The target is methylated-DNA--protein-cysteine methyltransferase from Bacillota.

Target sequence: MNKTFYYETKIGKIGITEDGKAITNIYFGESPSKDINLIETPLLKEAYKQLQEYFHGKRKTFQLPLAPKGTDFQQKVWEALRKIPYGSTCSYKDVAIKIGNINACRAVGMANNRNPIPIIIPCHRVIGTNGKLVGYGGGLKIKEMLLKIENKD

Starting minibinder sequence: QYLKLSAEELYDQLKEEFPEGLSDSEEEREATIDFFKGDGELLKQPVDEIRESFKKLLEFGFTKEEVKKLIAAFDKVVEENQ

In silico complex, binder last:
């Protein structure tokens, strides 16, 4: 059974959901689901701790079990996103090349937009060929904040 | 006005109307069908809201010309499924 808890962070309120074994979702603001099981688990507390360390510039990588739900192609895209280094960015074309399908840029863009665990799976590190910010669930301001955290002097 | 098609049916009919604008790859087919599913609510919206959502495809590497033709194809699909 999925368990969700909400946390206040420097980028606003976030929700984190886990399935009993792994993190499945991060929401900016409230979850759209009406039937949430509002329970703070040890895994959710650990995820929040690591996110706070990240927001304060003390953490560059995450050690958390993840179970994003999606198609085989989405999983391939999200795994490739996890390999983009902290402080770096790349294009949808770069990701398409990495997964072995250079002609999949449009599909990569759509899969990037469907990322259920933003920040930890770093979709904010991908820049589209057409406008940067509309594929991000938290909007332009959150994406800019995340990139700024990663590129401080 | 409401559309009574599944995401898969919508994709298939759009592919018939504008075959050169949607690739033959299974990856793009899956991604596009998933886009139409959204959070499960998109295709339950009025046709005008579904049409407006196609503009989001510009963010994913579709050209303005391709989106314009997809919207035209969508309008034909709506008309044929009344």
């Amino acid at each position: 059974m999925n368990k969700t808890f909400y946390y206040e962070t420097k980028i606003g309120k976030i929700g984190i959901t886990e399935d009993g074994k792994a993190i499945t979702n991060i929401y900016f603001g409230e979850s759209p689901s009406k039937d949430i099981n509002l329970i703070e688990t040890p895994l959710l507390k650990e995820a929040y701790k690591q996110l706070q360390e990240y927001f304060h510039g003390k953490r560059k990588t995450f050690q958390l079990p993840l179970a994003p739900k999606g198609t085989d192609f989405q999983q391939k895209v999200w795994e490739a996103l996890r390999k983009i280094p902290y402080g770096s960015t790349c294009s949808y074309k770069d990701v398409a090349i990495k997964i072995g399908n250079i002609n999949a840029c449009r599909a990569v863009g759509m899969a990037n937009n469907r990322n259920p665990i933003p920040i930890i799976i770093p979709c904010h590190r991908v820049i589209g060929t057409n406008g940067k910010l509309v594929g991000y669930g938290g909007g332009l301001k959150i994406k800019e904040m995340l990139l700024k955290i990663e590129n401080k002097d | 006005q409401y559309l009574k098609l599944s995401a898969e049916e919508l994709y298939d009919q759009l592919k018939e109307e504008f075959p050169e604008g949607l690739s033959d790859s299974e990856e793009e087919r899956e991604a596009t069908i998933d886009f139409f599913k959204g959070d499960g609510e998109l295709l339950k919206q009025p046709v005008d809201e579904i049409r407006e959502s196609f503009k989001k495809l510009l963010e994913f590497g579709f050209t303005k010309e391709e989106v314009k033709k997809l919207i035209a194809a969508f309008d034909k699909v709506v008309e044929e499924n009344q």

Every structure and every change in binding described here comes from computation, not measurement.

Design 1 changes the binder's L to A at position 58 and F to M at position 60. L58, in helix 3, makes no lasting target contact, while F60, in a loop, rests against the target's G109, M110 and N113. Is this variant worth synthesizing for tighter binding?

Prediction: Yes, it likely binds better, and both edits are kept. A58 stays clear of the target, and M60 retains the same partners. The binder's T32 and L57 now meet target M110, and its E28 packs against target R106. Flexible methionine may let the surfaces settle together, though neither edit is tested alone.

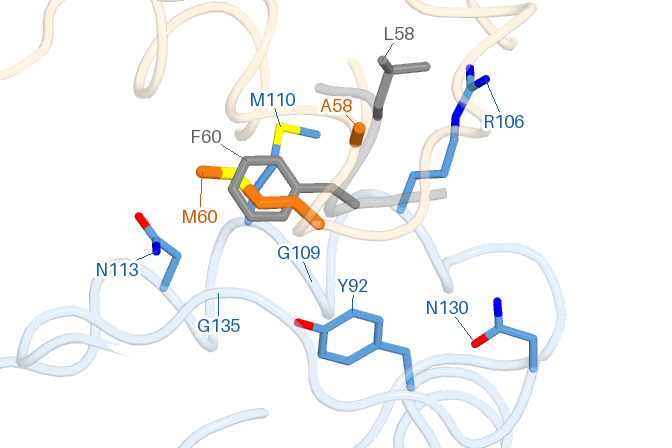
F to M at position 60 and L to A at position 58, with old side chains gray, new ones orange and target residues, including G109, M110 and N113, blue. In every panel, a dashed line is a polar contact in that particular model; a bond that most other predictions lack is treated as absent in the text.

Design 2 changes E to Q at position 28 of the best design so far. E28, in helix 2, lies against target R106 and forms a salt bridge with it. Does this edit compromise recognition of the target?

Prediction: Yes, severely, and it is dropped. Q28 still lies against R106 and hydrogen bonds to the backbone of target A107, but the salt bridge is gone, as is the packing of binder T32 and L57 on target M110. Glutamine is nearly glutamate's shape, so the negative charge probably matters.

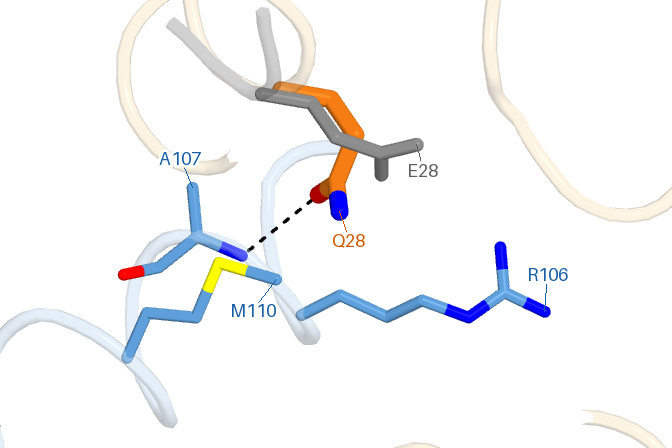
E to Q at position 28, with target R106, A107 and M110.

Design 3 changes A to Q at position 31 and G to A at position 61. A31, in helix 2, sits against target A107 and M110, and loop residue G61 grazes target Y92 and R106. Would the complex be more or less stable?

Prediction: Much less stable, so both edits are discarded. No reliable binding arrangement emerges. Glutamine may overcrowd the space alanine fills, or the loop may need glycine's flexibility.

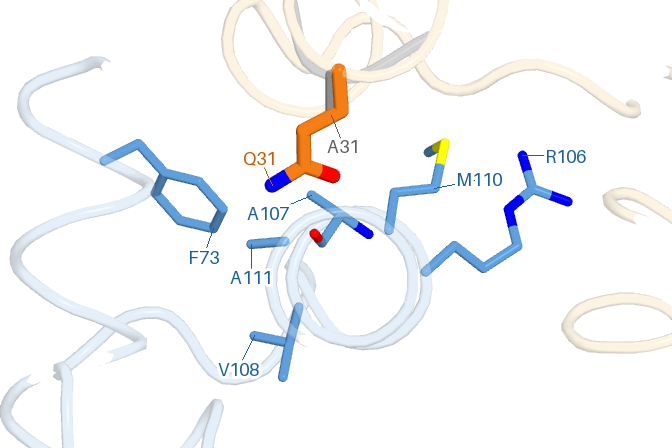
A to Q at position 31, overlaid on the earlier design's pose, with target F73, A107 and M110.

Design 4 changes G to S at position 38, a loop residue whose backbone hydrogen bonds to target R114. Is this likely to make the binder stickier?

Prediction: No, likely far less sticky, and glycine stays. S38 only brushes R114, and binder L57 loses contact with target M110. Glycine can adopt backbone angles that other residues resist, which the hydrogen bond may require.

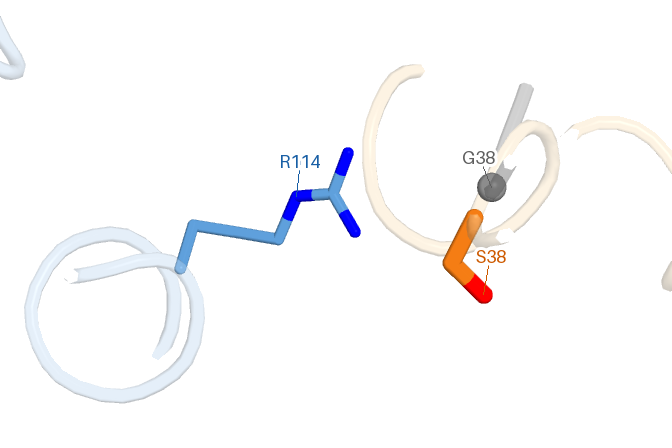
G to S at position 38, with target R114.

Design 5 changes Q to K at position 13 and E to D at position 27. Q13, in helix 1, has no stable target contact. E27, in helix 2, leans on target F73 and hydrogen bonds to target N101. Is binding preserved, improved or reduced?

Prediction: Improved, making this the best design so far. K13 does not engage the target, and D27 keeps both interactions. The shorter acid might hold them with less freedom to move, but the contacts do not explain the gain or show which edit supplies it.

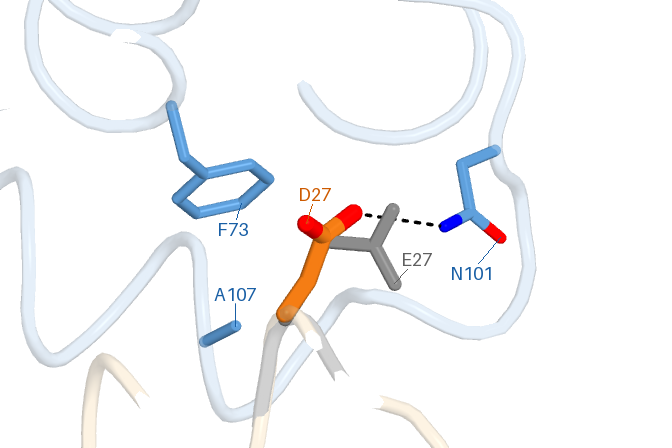
E to D at position 27, with target F73, N101 and A107.

Design 6 changes D to E at position 39 and G to K at position 61. Both sit in loops, D39 skimming target R114 and G61 skimming target Y92 and R106. Would this variant be worth making for tighter binding?

Prediction: No, it probably binds far worse, and it is set aside. Its position on the target becomes uncertain. Lysine could strain the loop or be repelled by R106, although the longer acid at 39 may also contribute.

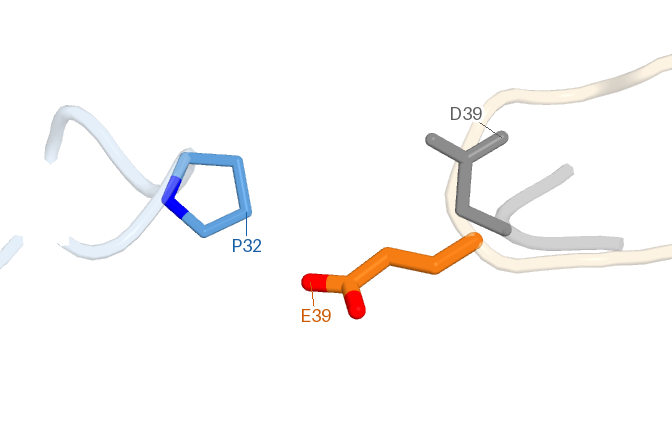
D to E at position 39, overlaid on the earlier design's pose, with target P32.

Design 7 changes E to R at position 28 and D to F at position 39. E28 pairs with target R106, while D39 makes only glancing contact with target R114. Do these edits compromise recognition?

Prediction: Yes, badly, and neither is kept. No dependable pose is found. Arginine at 28 would face another positive charge, a plausible cause given design 2, though the phenylalanine's share is unknown.

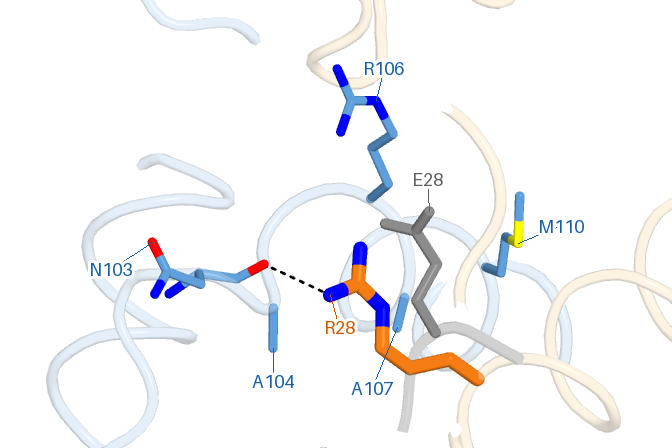
E to R at position 28, with target A104, R106 and A107.

Design 8 changes G to W at position 21, where the binder's loop backbone hydrogen bonds to target R106. Would the complex gain or lose stability?

Prediction: It loses a great deal, and G21 remains. W21 hardly reaches R106, and binder E28 loses its salt bridge to that arginine. New contacts do form: binder L22 with target R106, binder S23 with the backbone of target N103, and E28 with target A104. The bulky ring apparently rearranges the loop, trading valuable interactions for lesser ones.

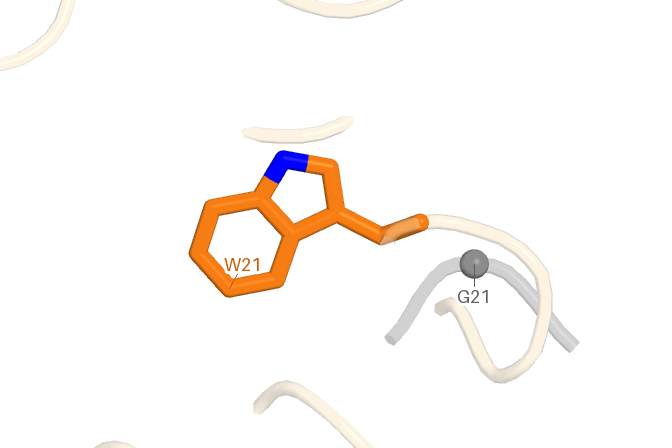
G to W at position 21, with no target residue near enough to draw.

Design 9 changes E to V at position 59 and E to D at position 66. E59, in helix 3, touches target G135 and hydrogen bonds through its backbone to target Y92. E66, in helix 4, forms a salt bridge with target R106. Is the binder likely to be stickier?

Prediction: No, likely much less sticky, so both glutamates stay. V59 and D66 keep these interactions, and binder D34 even adds a backbone hydrogen bond to target R114. The contacts leave the loss unexplained, though valine and aspartate both generally suit helices less well than glutamate.

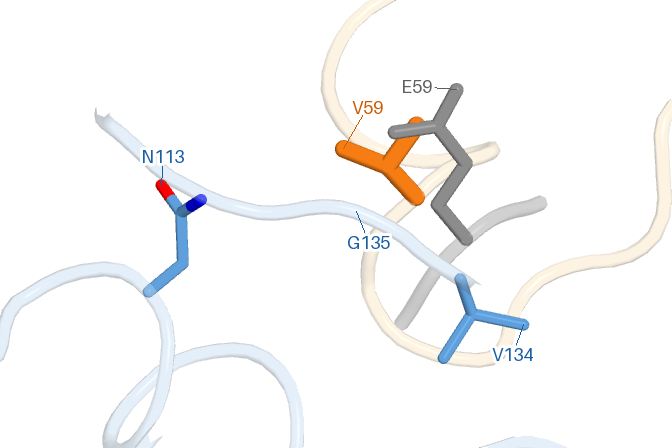
E to V at position 59, with target N113, V134 and G135.

Design 10 changes A to D at position 31 and G to Y at position 38. A31 nestles against target A107 and M110, and the G38 backbone bonds to target R114. Does binding hold, rise or fall?

Prediction: It falls sharply, and the edits are rejected. The binder has no convincing placement. Aspartate would press a charge against a nonpolar patch, and even serine is costly at 38, so either edit could be responsible.

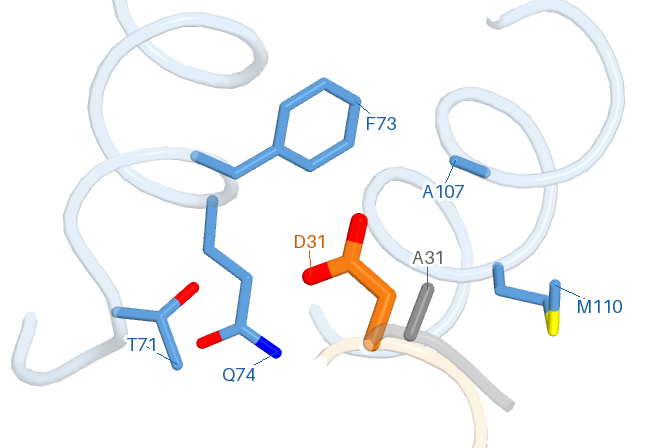
A to D at position 31, overlaid on the earlier design's pose, with target F73, A107 and M110.

Design 11 changes F to L at position 35 and F to R at position 62. F35, in helix 2, lightly touches target M110, and loop residue F62 lies against target R106 and M110. Is this variant worth synthesizing?

Prediction: No, it probably binds much more weakly, and both phenylalanines stay. No pose is well supported. Arginine would replace a hydrophobic ring with a positive charge beside R106, and leucine may fill position 35 less well.

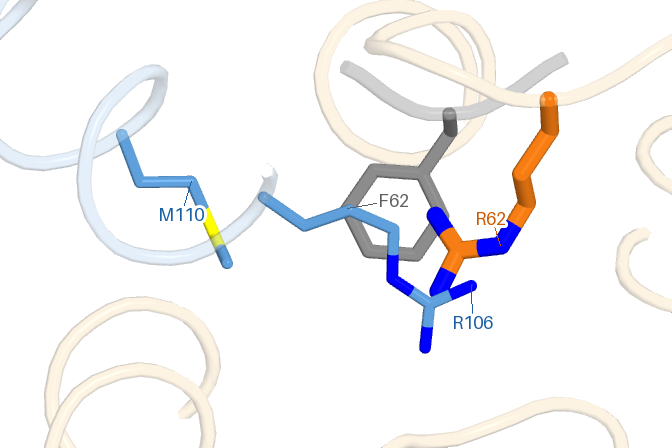
F to R at position 62, overlaid on the earlier design's pose, with target R106 and M110.

Design 12 changes D to W at position 34. D34, in helix 2, hydrogen bonds to target Q74 and forms a salt bridge with target R114. Does recognition suffer?

Prediction: Yes, greatly, and D34 is retained. The complex has no trustworthy arrangement. Tryptophan cannot supply the salt bridge and is probably too bulky for this polar site.

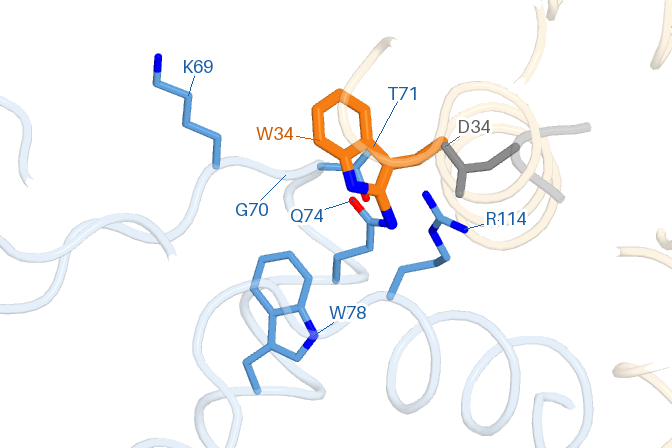
D to W at position 34, with target Q74, W78 and R114.

Design 13 changes D to P at position 27 and E to Q at position 28. D27 contacts target F73 and N101, and E28 pairs with target R106. Would the complex be more or less stable?

Prediction: Far less stable, and neither edit carries forward. The binding pose is unresolved. Q28 is harmful by itself in design 2 but still gives a pose, so proline probably adds damage by removing another acid or distorting helix 2.

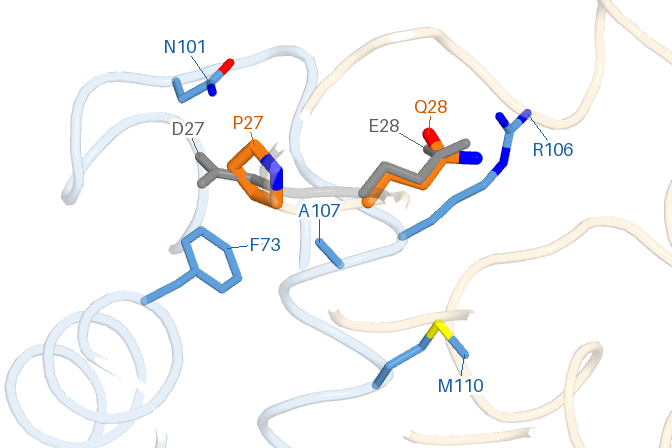
D to P at position 27 and E to Q at position 28, with target F73, N101 and R106.

Design 14 changes S to D at position 25, a loop residue with no persistent target contact. Is this likely to make the binder stickier?

Prediction: Yes, likely stickier, and this becomes the best design so far. D25 hydrogen bonds to target N101. Binder E28 adds packing against target A104 and hydrogen bonds to the backbones of target R106 and A107, while binder T32 leaves target M110. Aspartate's new bond may anchor the approach to helix 2 and seat E28 better.

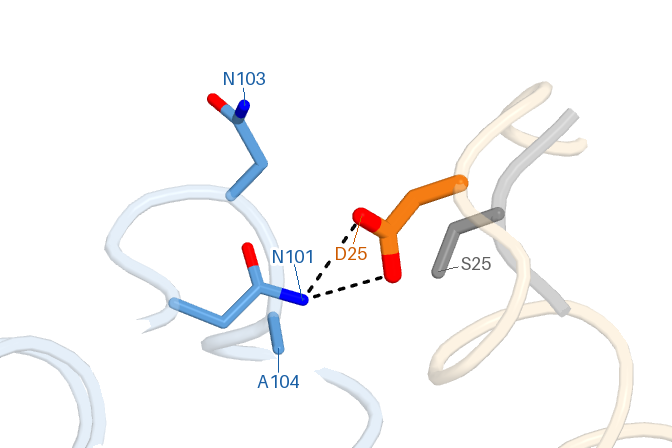
S to D at position 25, with target N101, N103 and A104.

Design 15 changes D to F at position 25 and E to Y at position 28. D25 bonds to target N101, and E28 engages target A104, R106 and A107. Is binding preserved, improved or reduced?

Prediction: Greatly reduced, so both acids stay. No credible pose appears. Two large, uncharged rings probably cannot replace this network of hydrogen bonds and charge pairing, though their separate effects are unknown.

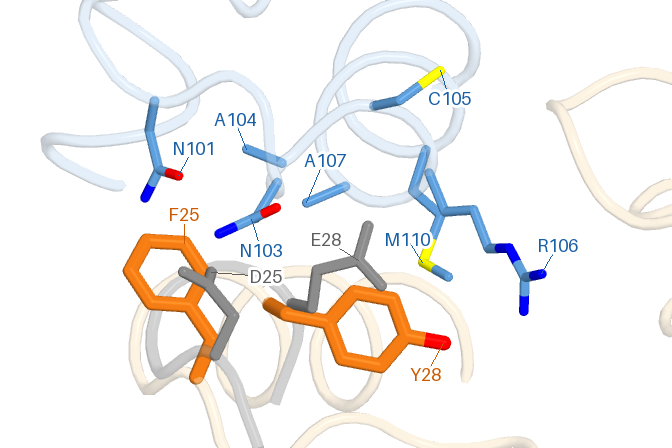
E to Y at position 28 and D to F at position 25, with target N101, A104, R106 and A107.

Design 16 changes D to S at position 25 and D to N at position 27. Both aspartates hydrogen bond to target N101, and D27 also rests on target F73. Is this variant worth making for tighter binding?

Prediction: No, it probably binds far worse, and it is not adopted. Its placement is unreliable. Design 5 also has S25, holds a pose and differs only at 27, which implicates asparagine. The negative charge there seems to matter, even without a direct salt bridge.

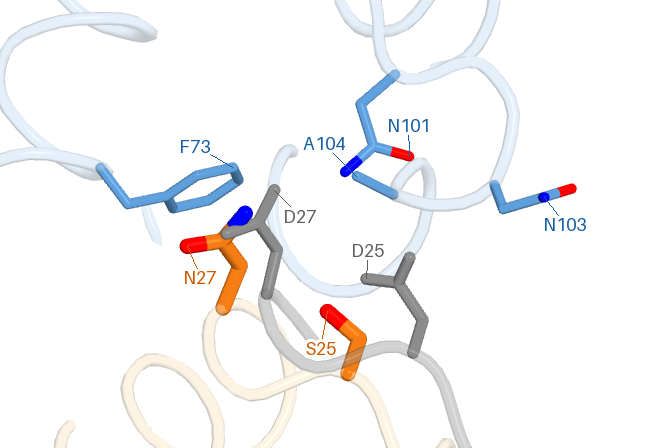
D to N at position 27 and D to S at position 25, with target F73, N101 and N103.

Design 14 is the best overall, with a confidently modelled interface and much better predicted binding than the start. It carries Q to K at position 13, S to D at position 25, E to D at position 27, L to A at position 58 and F to M at position 60.

Its sequence: QYLKLSAEELYDKLKEEFPEGLSDDEDEREATIDFFKGDGELLKQPVDEIRESFKKLAEMGFTKEEVKKLIAAFDKVVEENQ

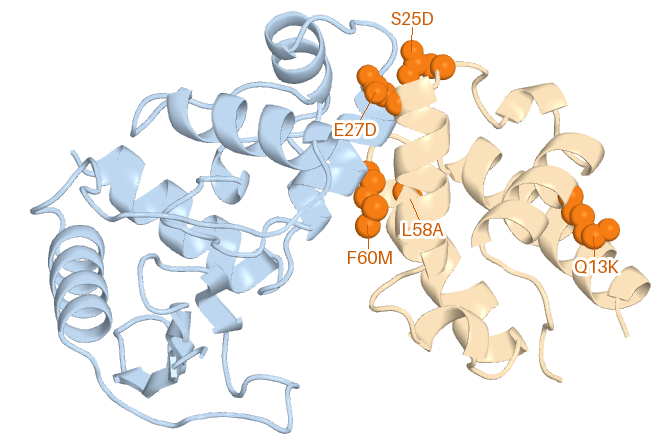
The whole final complex, target pale blue and binder pale orange, with side chains that differ from the start as orange spheres.

The predictions favor a binder that meets the target's arginines with acids. Binder E28 and E66 pair with target R106, and binder D34 joins target R114 and Q74. Binder D25 and D27 both hydrogen bond to target N101. Glycines at binder positions 21 and 38 present backbone to R106 and R114, and each is costly to replace alone.

Around target M110, the predictions favor nonpolar side chains: small A31, with F35, L57, M60 and F62 from the binder. Binder E59 reaches target Y92 and G135 through its backbone. The support for these positions, and for keeping binder G61 and E66, is less direct because their edits come in pairs.

The predictions argue against neutralizing binder positions 27 and 28, adding side chains at 21 or 38, or putting a bulky ring at 34. More tentatively, they disfavor positive charge near target R106 and larger polar residues at binder position 31.